The target is a bacterial adenylyl-sulfate kinase.

Target sequence: MKRASIFWFTGLSGAGKTTIALGVRKALQQVGLSVAIFDGDDIRSRLHRDLGFSPEDIRLNNKLIAELCATEREYYDVILVPIISPFDDSRRAARKLLAPDFYEIHCDARLDVVVSRDTKGLYDRAYSGALDNMIGVSPDTPYEKPLNPDLRIDTSAMPVQGAVDLMRHFVSSKTKLEDNEKV

Starting minibinder sequence: MREEIEKLRKAFEAGKITDDEFLQTLNKLVVRAIRSGDKDDIRALKDYISEARRKIKEKIAASEDDGDDLNALFALAAFLKFQLSLKMKELEAQ

A model of the two together, with the target as the first chain:
């Protein structure tokens, strides 16, 4: 049985988390690794359409994804979790559950940059009042920057492929790529 | 619940619904079983999701470029099964 290393992303919506995770998976699959992506936006939009962005809803979603990682990690070499994960207590709870081989990845993008990108239209809806509890915009759902992430990627300051390459190198260094011939 | 699972199985295996339609229908059944707390419905759905996941994995193995759709379906089905397992654990602790 396998035991996946878990790469738990945190960062504002629009910080590049999903793009990085997809690029890393593609690269690792090319060398024969099994990689899962548990994308928080996919889970919310496809399965939890009634789950909002209240602090309680955000914490519940994070808890459920962490527990999913715990049950599914025997099927993969790597699990990538691109989610916002704005609360430090949720990230610490995930680490407590999934350690060892849990790594916190801060996709650090300035708010003004993600607002200007607004690739999903969420910031426009939040500032117009059409969306409540937007993380990093609403005072009830602040983004709590991680103090000691295992990796920080400044996605405001580098091209997408550079961020993918940085993350891929980090993932490779924390997985047993040289040991994938072991069973 | 069994009748609805069988209808879903037939539609999915016959290719009569999209992957997203399959996922949305399955999610609806899962939510209903969780709300009702009916242990037989939960078990039937868990068993079906395990079966469906095996078939999806076979499709992934046979495909060179399904991209993210089949992989996402596989992961999201696992999430649904996990939610059912969590509910069953809660019911058995009562």
């Amino acid at each position: 049985m396998k035991r996946a290393s878990i790469f738990w992303f945190t960062g504002l919506s629009g910080a590049g988390k999903t793009t990085i995770a997809l690029g890393v998976r593609k690269a690792l699959q090319q060398v024969g690794l099994s990689v899962a992506i548990f994308d928080g936006d996919d889970i919310r939009s496809r399965l939890h359409r009634d789950l909002g962005f209240s602090p309680e809803d955000i914490r519940l979603n994070n808890k459920l994804i962490a527990e999913l990682c715990a049950t599914e990690r025997e099927y993969y070499d790597v699990i990538l979790v691109p989610i916002i994960s704005p609360f430090d207590d949720s990230r610490r709870a995930a680490r407590k559950l999934l350690a060892p081989d849990f790594y916190e990845i801060h996709c650090d993008a300035r708010l003004d940059v993600v607002v200007s990108r607004d690739t999903k239209g969420l910031y426009d809806r939040a500032y117009s009042g059409a969306l409540d509890n937007m993380i990093g915009v609403s005072p009830d759902t602040p983004y709590e920057k991680p103090l000691n992430p295992d990796l920080r990627i400044d996605t405001s300051a580098m091209p997408v492929q550079g961020a993918v390459d940085l993350m891929r190198h980090f993932v490779s260094s924390k997985t047993k790529l040289e040991d994938n011939e072991k069973v | 619940m069994r009748e609805e699972i069988e209808k879903l199985r037939k539609a999915f295996e016959a290719g009569k619904i999209t992957d997203d339609e399959f996922l949305q229908t399955l999610n609806k059944l899962v939510v209903r079983a969780i709300r009702s707390g009916d242990k037989d419905d939960i078990r039937a759905l868990k068993d079906y999701i395990s079966e469906a996941r095996r078939k999806i994995k076979e499709k992934i193995a046979a495909s060179e470029d399904d991209g993210d759709d089949l992989n996402a379906l596989f992961a999201l089905a696992a999430f649904l099964k996990f939610q059912l397992s969590l509910k069953m654990k809660e019911l058995e602790a009562q």

All structures and effects on binding described here come from computation rather than measurement.

## Mutant 1: L23E and D68V

The mutant carrying L23E and D68V is predicted to bind more weakly than the starting design. Originally, L23 in binder helix 2 rests against target R46 and L47, while D68 in helix 4 forms a salt bridge with target R25. The mutant cannot be placed reliably on the target, but losing either a hydrophobic contact or a charge pair could explain the decline.

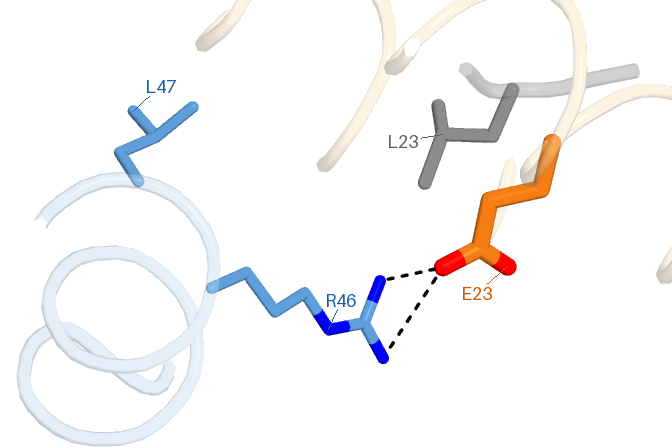
L23E beside target R46 and L47, with the old side chain in gray, the new one in orange and target residues in blue. Only one of the repeated predictions is pictured each time, with dashes for its possible hydrogen bonds; a bond that most other predictions lack is treated as absent in the text.

## Mutant 2: N27Y and L80F

With N27Y and L80F, computed affinity declines relative to the starting design. Binder N27 in helix 2 and L80 in helix 4 both lie against target L47, and N27 also hydrogen-bonds to its backbone. The new contacts are uncertain, though two aromatic rings may crowd this leucine, and tyrosine is unlikely to reproduce the bond made by the short amide.

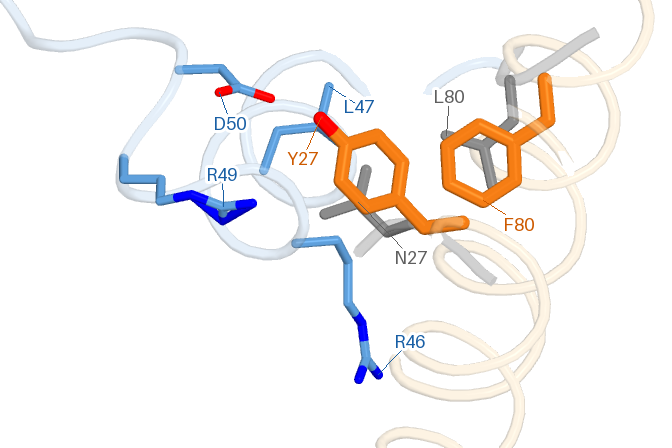
N27Y and L80F with target R46, L47, R49 and D50.

## Mutant 3: N71Q and A78F

Together, N71Q and A78F in helix 4 are expected to hinder binding. In the starting design, binder N71 only grazes target R25, and binder A78 sits against target E72. No dependable complex emerges for the mutant. A phenyl ring in place of a small methyl group seems the likelier problem, although the substitutions are not tested separately.

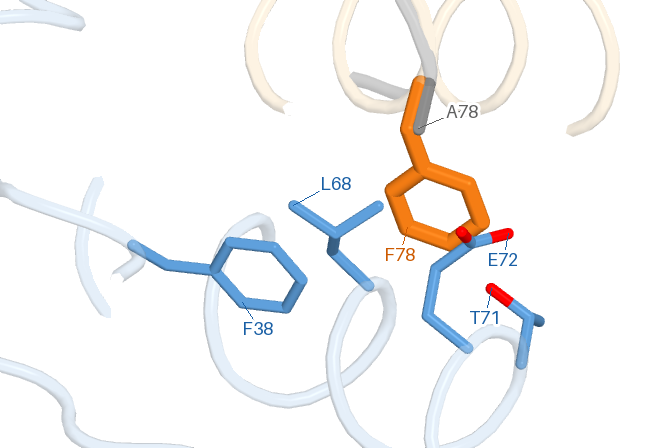
A78F overlaid on the earlier design's pose, with target F38, L68, T71 and E72.

## Mutant 4: N71Q and L76Q

Pairing N71Q with L76Q gives a binder predicted to bind more weakly than the starting design. Unlike the peripheral N71, binder L76 in helix 4 nestles among target I43, R46 and L47. The mutant's binding geometry is unresolved, but a polar amide would plausibly be a poor replacement for leucine against these aliphatic surfaces.

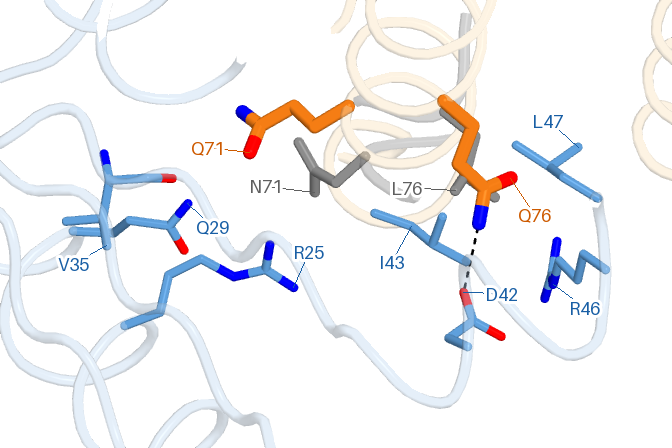
L76Q and N71Q with target R25, Q29, V35, D42, I43, R46 and L47.

## Mutant 5: D20E and Q24K

The computed affinity of the mutant with D20E and Q24K is on par with that of the starting design, which is retained. In helix 2, binder D20 forms a salt bridge with target R46, and binder Q24 hydrogen-bonds to the same residue's backbone. Afterwards, E20 merely brushes the arginine and K24 has no stable partner, suggesting that neither original interaction is essential.

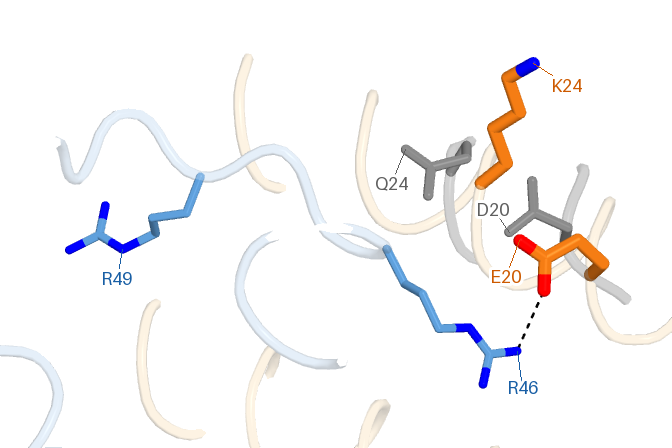
D20E and Q24K near target R46 and R49.

## Mutant 6: F74H and F82W

For this binder, F74H with F82W is predicted to impair binding. Of these helix 4 residues, F74 scarcely reaches target Y76, whereas F82 lies against target L64 and E67. The mutant yields no trustworthy arrangement. One possibility is that the larger indole fits poorly on a stretch of target helix that accommodates phenylalanine.

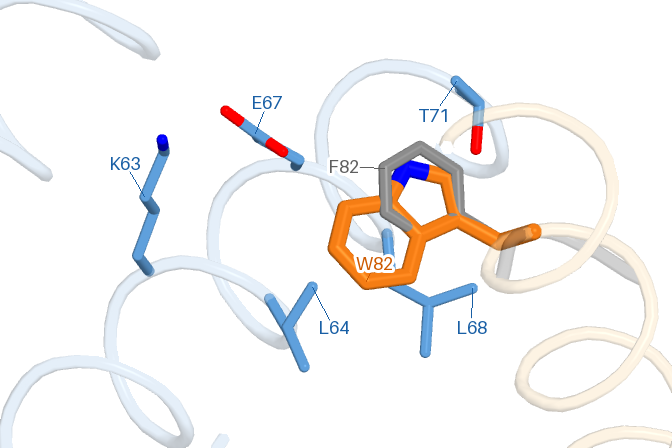
F82W overlaid on the earlier design's pose, with target K63, L64, E67, L68 and T71.

## Mutant 7: G67E and Q83R

With G67E and Q83R, the binder is predicted to bind more strongly than the starting design, and both substitutions are carried forward. Binder position 67 lies in a loop and makes no lasting target contact in either form. In helix 4, Q83 hardly meets target H48, but R83 both lies against it and hydrogen-bonds to it. Arginine's longer reach and hydrogen-bond donors offer a likely explanation, though G67E may contribute indirectly.

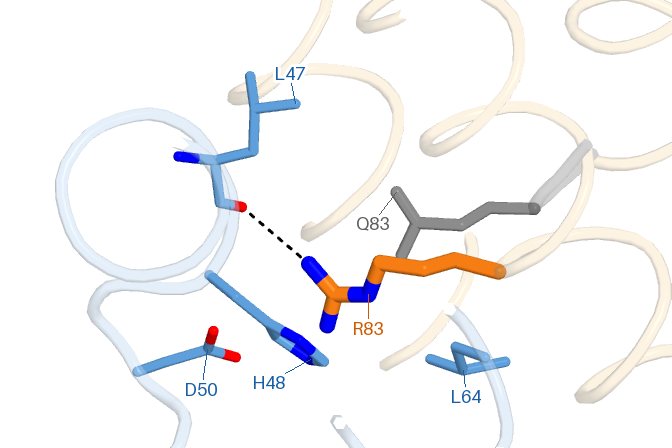
Q83R with target L47, H48, D50 and L64.

## Mutant 8: D20K and L23M

After D20K and L23M, modelled affinity falls far below that of the best design so far. In that design, binder D20 pairs with target R46 and binder L23 rests on target L47. Lysine reverses the charge near the arginine, and methionine replaces a branched side chain with a more flexible one. Without a reliable model of the complex, the loss cannot be assigned to either.

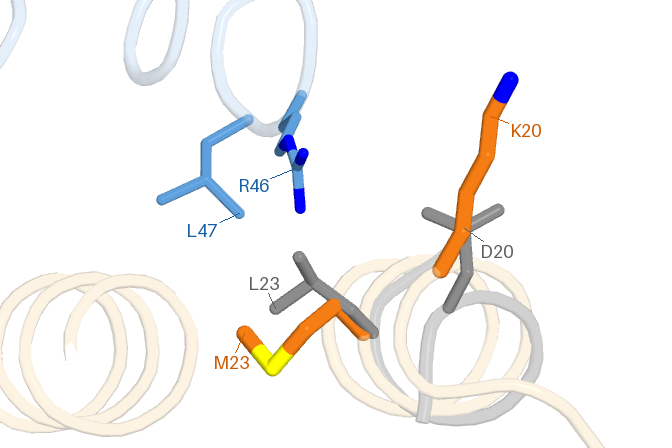
L23M and D20K beside target R46 and L47.

## Mutant 9: D68E and R83N

D68E and R83N are expected to hinder binding relative to the best design so far. Binder N83 loses the arginine's hold on target H48, and binder E68 lies against target L22 instead of pairing with R25. Elsewhere, binder D66 takes over that salt bridge and binder L76 gains contact with target D42. These adjustments apparently fail to compensate, consistent with asparagine being too short to engage the histidine.

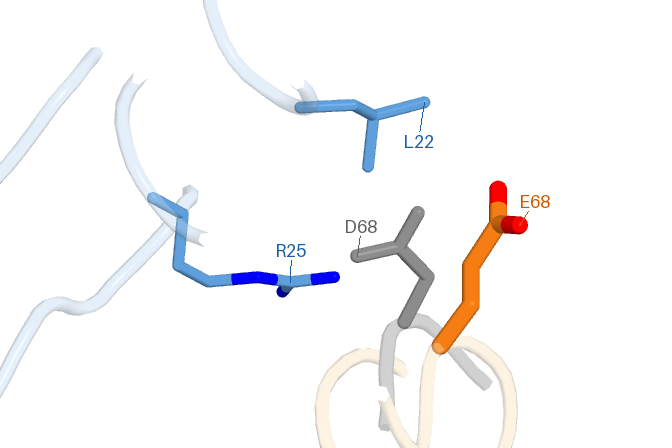
D68E with target L22 and R25, the old binder overlaid on the new pose.

## Mutant 10: Q24E and F74H

The mutant combining Q24E and F74H is predicted to bind far more strongly than the best design so far, and replaces it. Binder E24 gives up the glutamine's hydrogen bond to the backbone of target R46 without finding a steady partner, and binder H74 remains marginal to target Y76. Binder L76 gains contact with target D42, but the contacts do not explain so large an improvement. General attraction between the glutamate and nearby target arginines is one possibility.

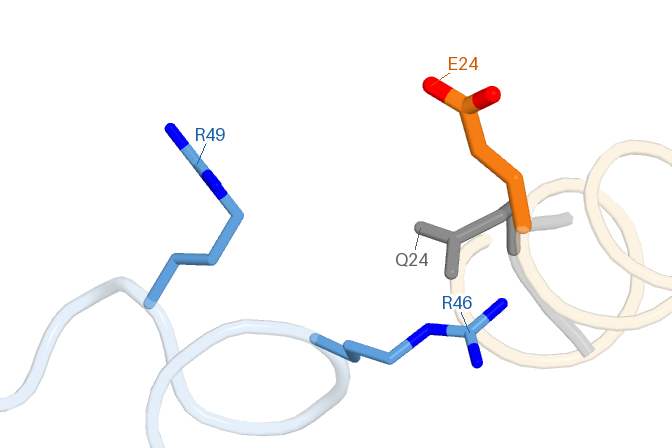
Q24E near target R46 and R49.

## Mutant 11: N71Q and F79Y

With N71Q and F79Y, computed affinity improves over the best design so far, and both are kept. Binder Q71 still lies against target R25 and now reaches target Q29 with a hydrogen bond. Further along helix 4, Y79 preserves the phenylalanine's contacts with target I43, L47 and L68, loses that with L64, and hydrogen-bonds to target H48.

Each substitution thus seems to add a polar interaction while retaining most of the packing. The result also suggests that A78F and L76Q, rather than N71Q, were the liabilities in mutants 3 and 4.

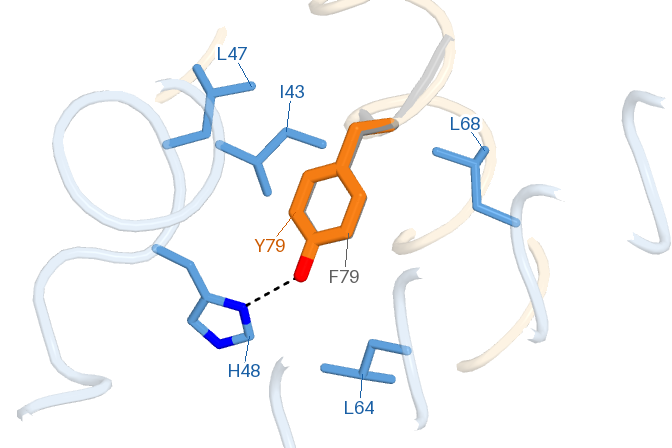
F79Y among target I43, L47, H48, L64 and L68.

## Mutant 12: E24D and L80F

E24D and L80F are predicted to hinder binding severely. In the model of the best design so far, binder E24 now forms a salt bridge with target R49, which the shorter D24 fails to maintain. Binder F80 still contacts target L47, but binder N27 loses its hydrogen bonds to the backbone of target R46 and L47. Both mutants containing L80F fare poorly, so the ring may disturb the fit against this loop, although neither isolates it.

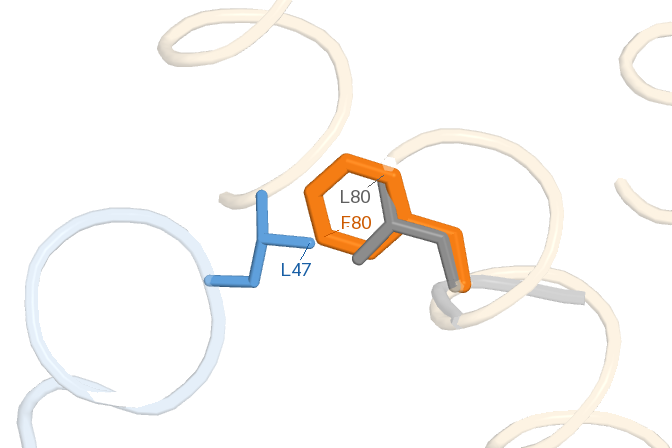
L80F beside target L47.

## Mutant 13: N27V and Y79H

A binder with N27V and Y79H is predicted to bind far more weakly than the best design so far. Binder V27, whose side chain cannot hydrogen-bond, leaves target R46 and L47 and touches D50. Binder H79 keeps target I43 and L47 but exchanges L68 and the bond to H48 for contacts with N61 and L64. Binder L23 also loses target L47. The combined loss of hydrogen bonds probably loosens the grip on this segment.

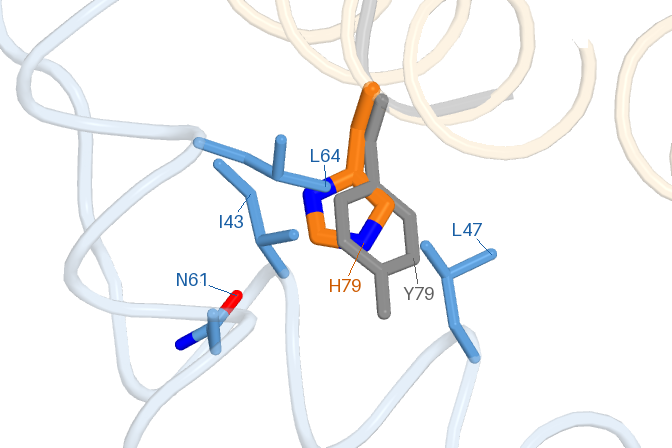
Y79H with target I43, L47, N61 and L64, the old binder overlaid on the new pose.

## Mutant 14: D20K and L86K

With D20K and L86K, modelled affinity is about level with the best design so far, and neither is adopted. Binder K20 forfeits the salt bridge to target R46, and binder N27 loses its bond to that residue's backbone. In helix 4, where L86 only skims the target, K86 lies against target L64 and pairs with E67, although it approaches the like-charged target K63. Gains and losses may cancel, or binder position 20 may matter little, which would point to L23M in mutant 8.

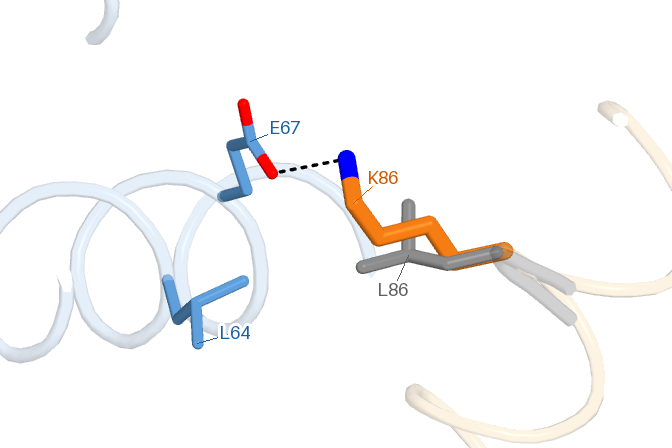
L86K beside target L64 and E67.

## Mutant 15: A78L and L86F

A78L and L86F are expected to weaken binding greatly compared with the best design so far. Both positions previously make only glancing contact, whereas binder L78 presses on target L68, T71 and E72, and binder F86 meets target L60. Binder V31 also gains target D50, and binder Y79 gains target N61 and L64. However, binder N27 loses its bond to the backbone of target L47, and binder Q71 loses target R25 and Q29. The added bulk appears to shift the binder away from more useful interactions.

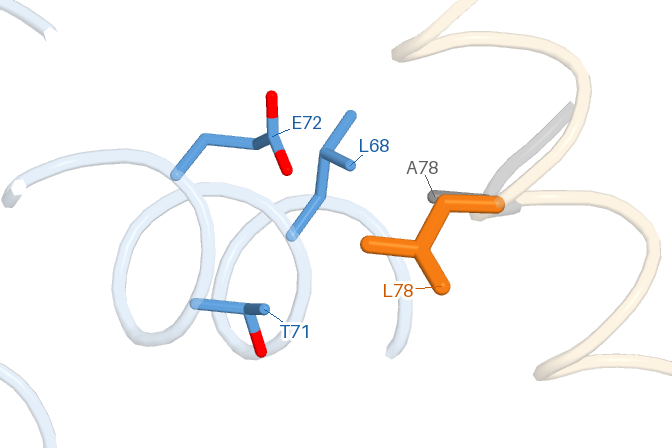
A78L with target L68, T71 and E72, the old binder overlaid on the new pose.

## The final design and the target's preferences

The best design overall is mutant 11, which carries Q24E, G67E, N71Q, F74H, F79Y and Q83R. It is predicted to bind far more strongly than the starting design, and its interface is modelled with confidence.

Final sequence: MREEIEKLRKAFEAGKITDDEFLETLNKLVVRAIRSGDKDDIRALKDYISEARRKIKEKIAASEDDEDDLQALHALAAYLKFRLSLKMKELEAQ

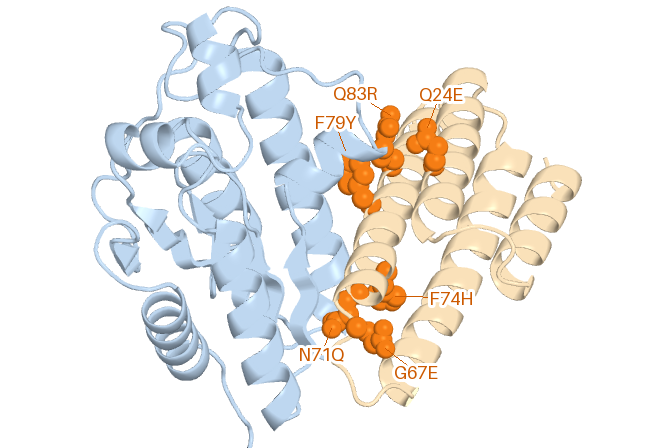
The final complex, with the target in pale blue, the binder in pale orange and side chains that differ from the start as orange spheres.

The predictions favor a binder that surrounds target R46 to R49 with both aliphatic and polar side chains. Leucines at binder positions 23, 76 and 80 enclose target L47, while binder N27 supplies a short amide for the adjacent backbone. Binder Y79 and R83 each combine packing with a hydrogen bond to target H48, and glutamate at binder position 24 is long enough to reach target R49.

Beyond this segment, the favored design places binder A75 against target F38, keeps binder A78 small, and lays binder F82 along the target helix from L64 to T71. Polar partners complete the interface: binder R53 with target E72 and Y76, binder D68 with target R25, and binder Q71 with target Q29. Binder D20 pairs with target R46 but appears more replaceable.

Because every substitution is tested in a pair, these individual preferences remain inferences. Within that limit, the predictions argue against polar replacements for binder L23 or L76, larger side chains at 78, 80 or 82, and changes that remove the hydrogen bonds made at 27, 79 and 83.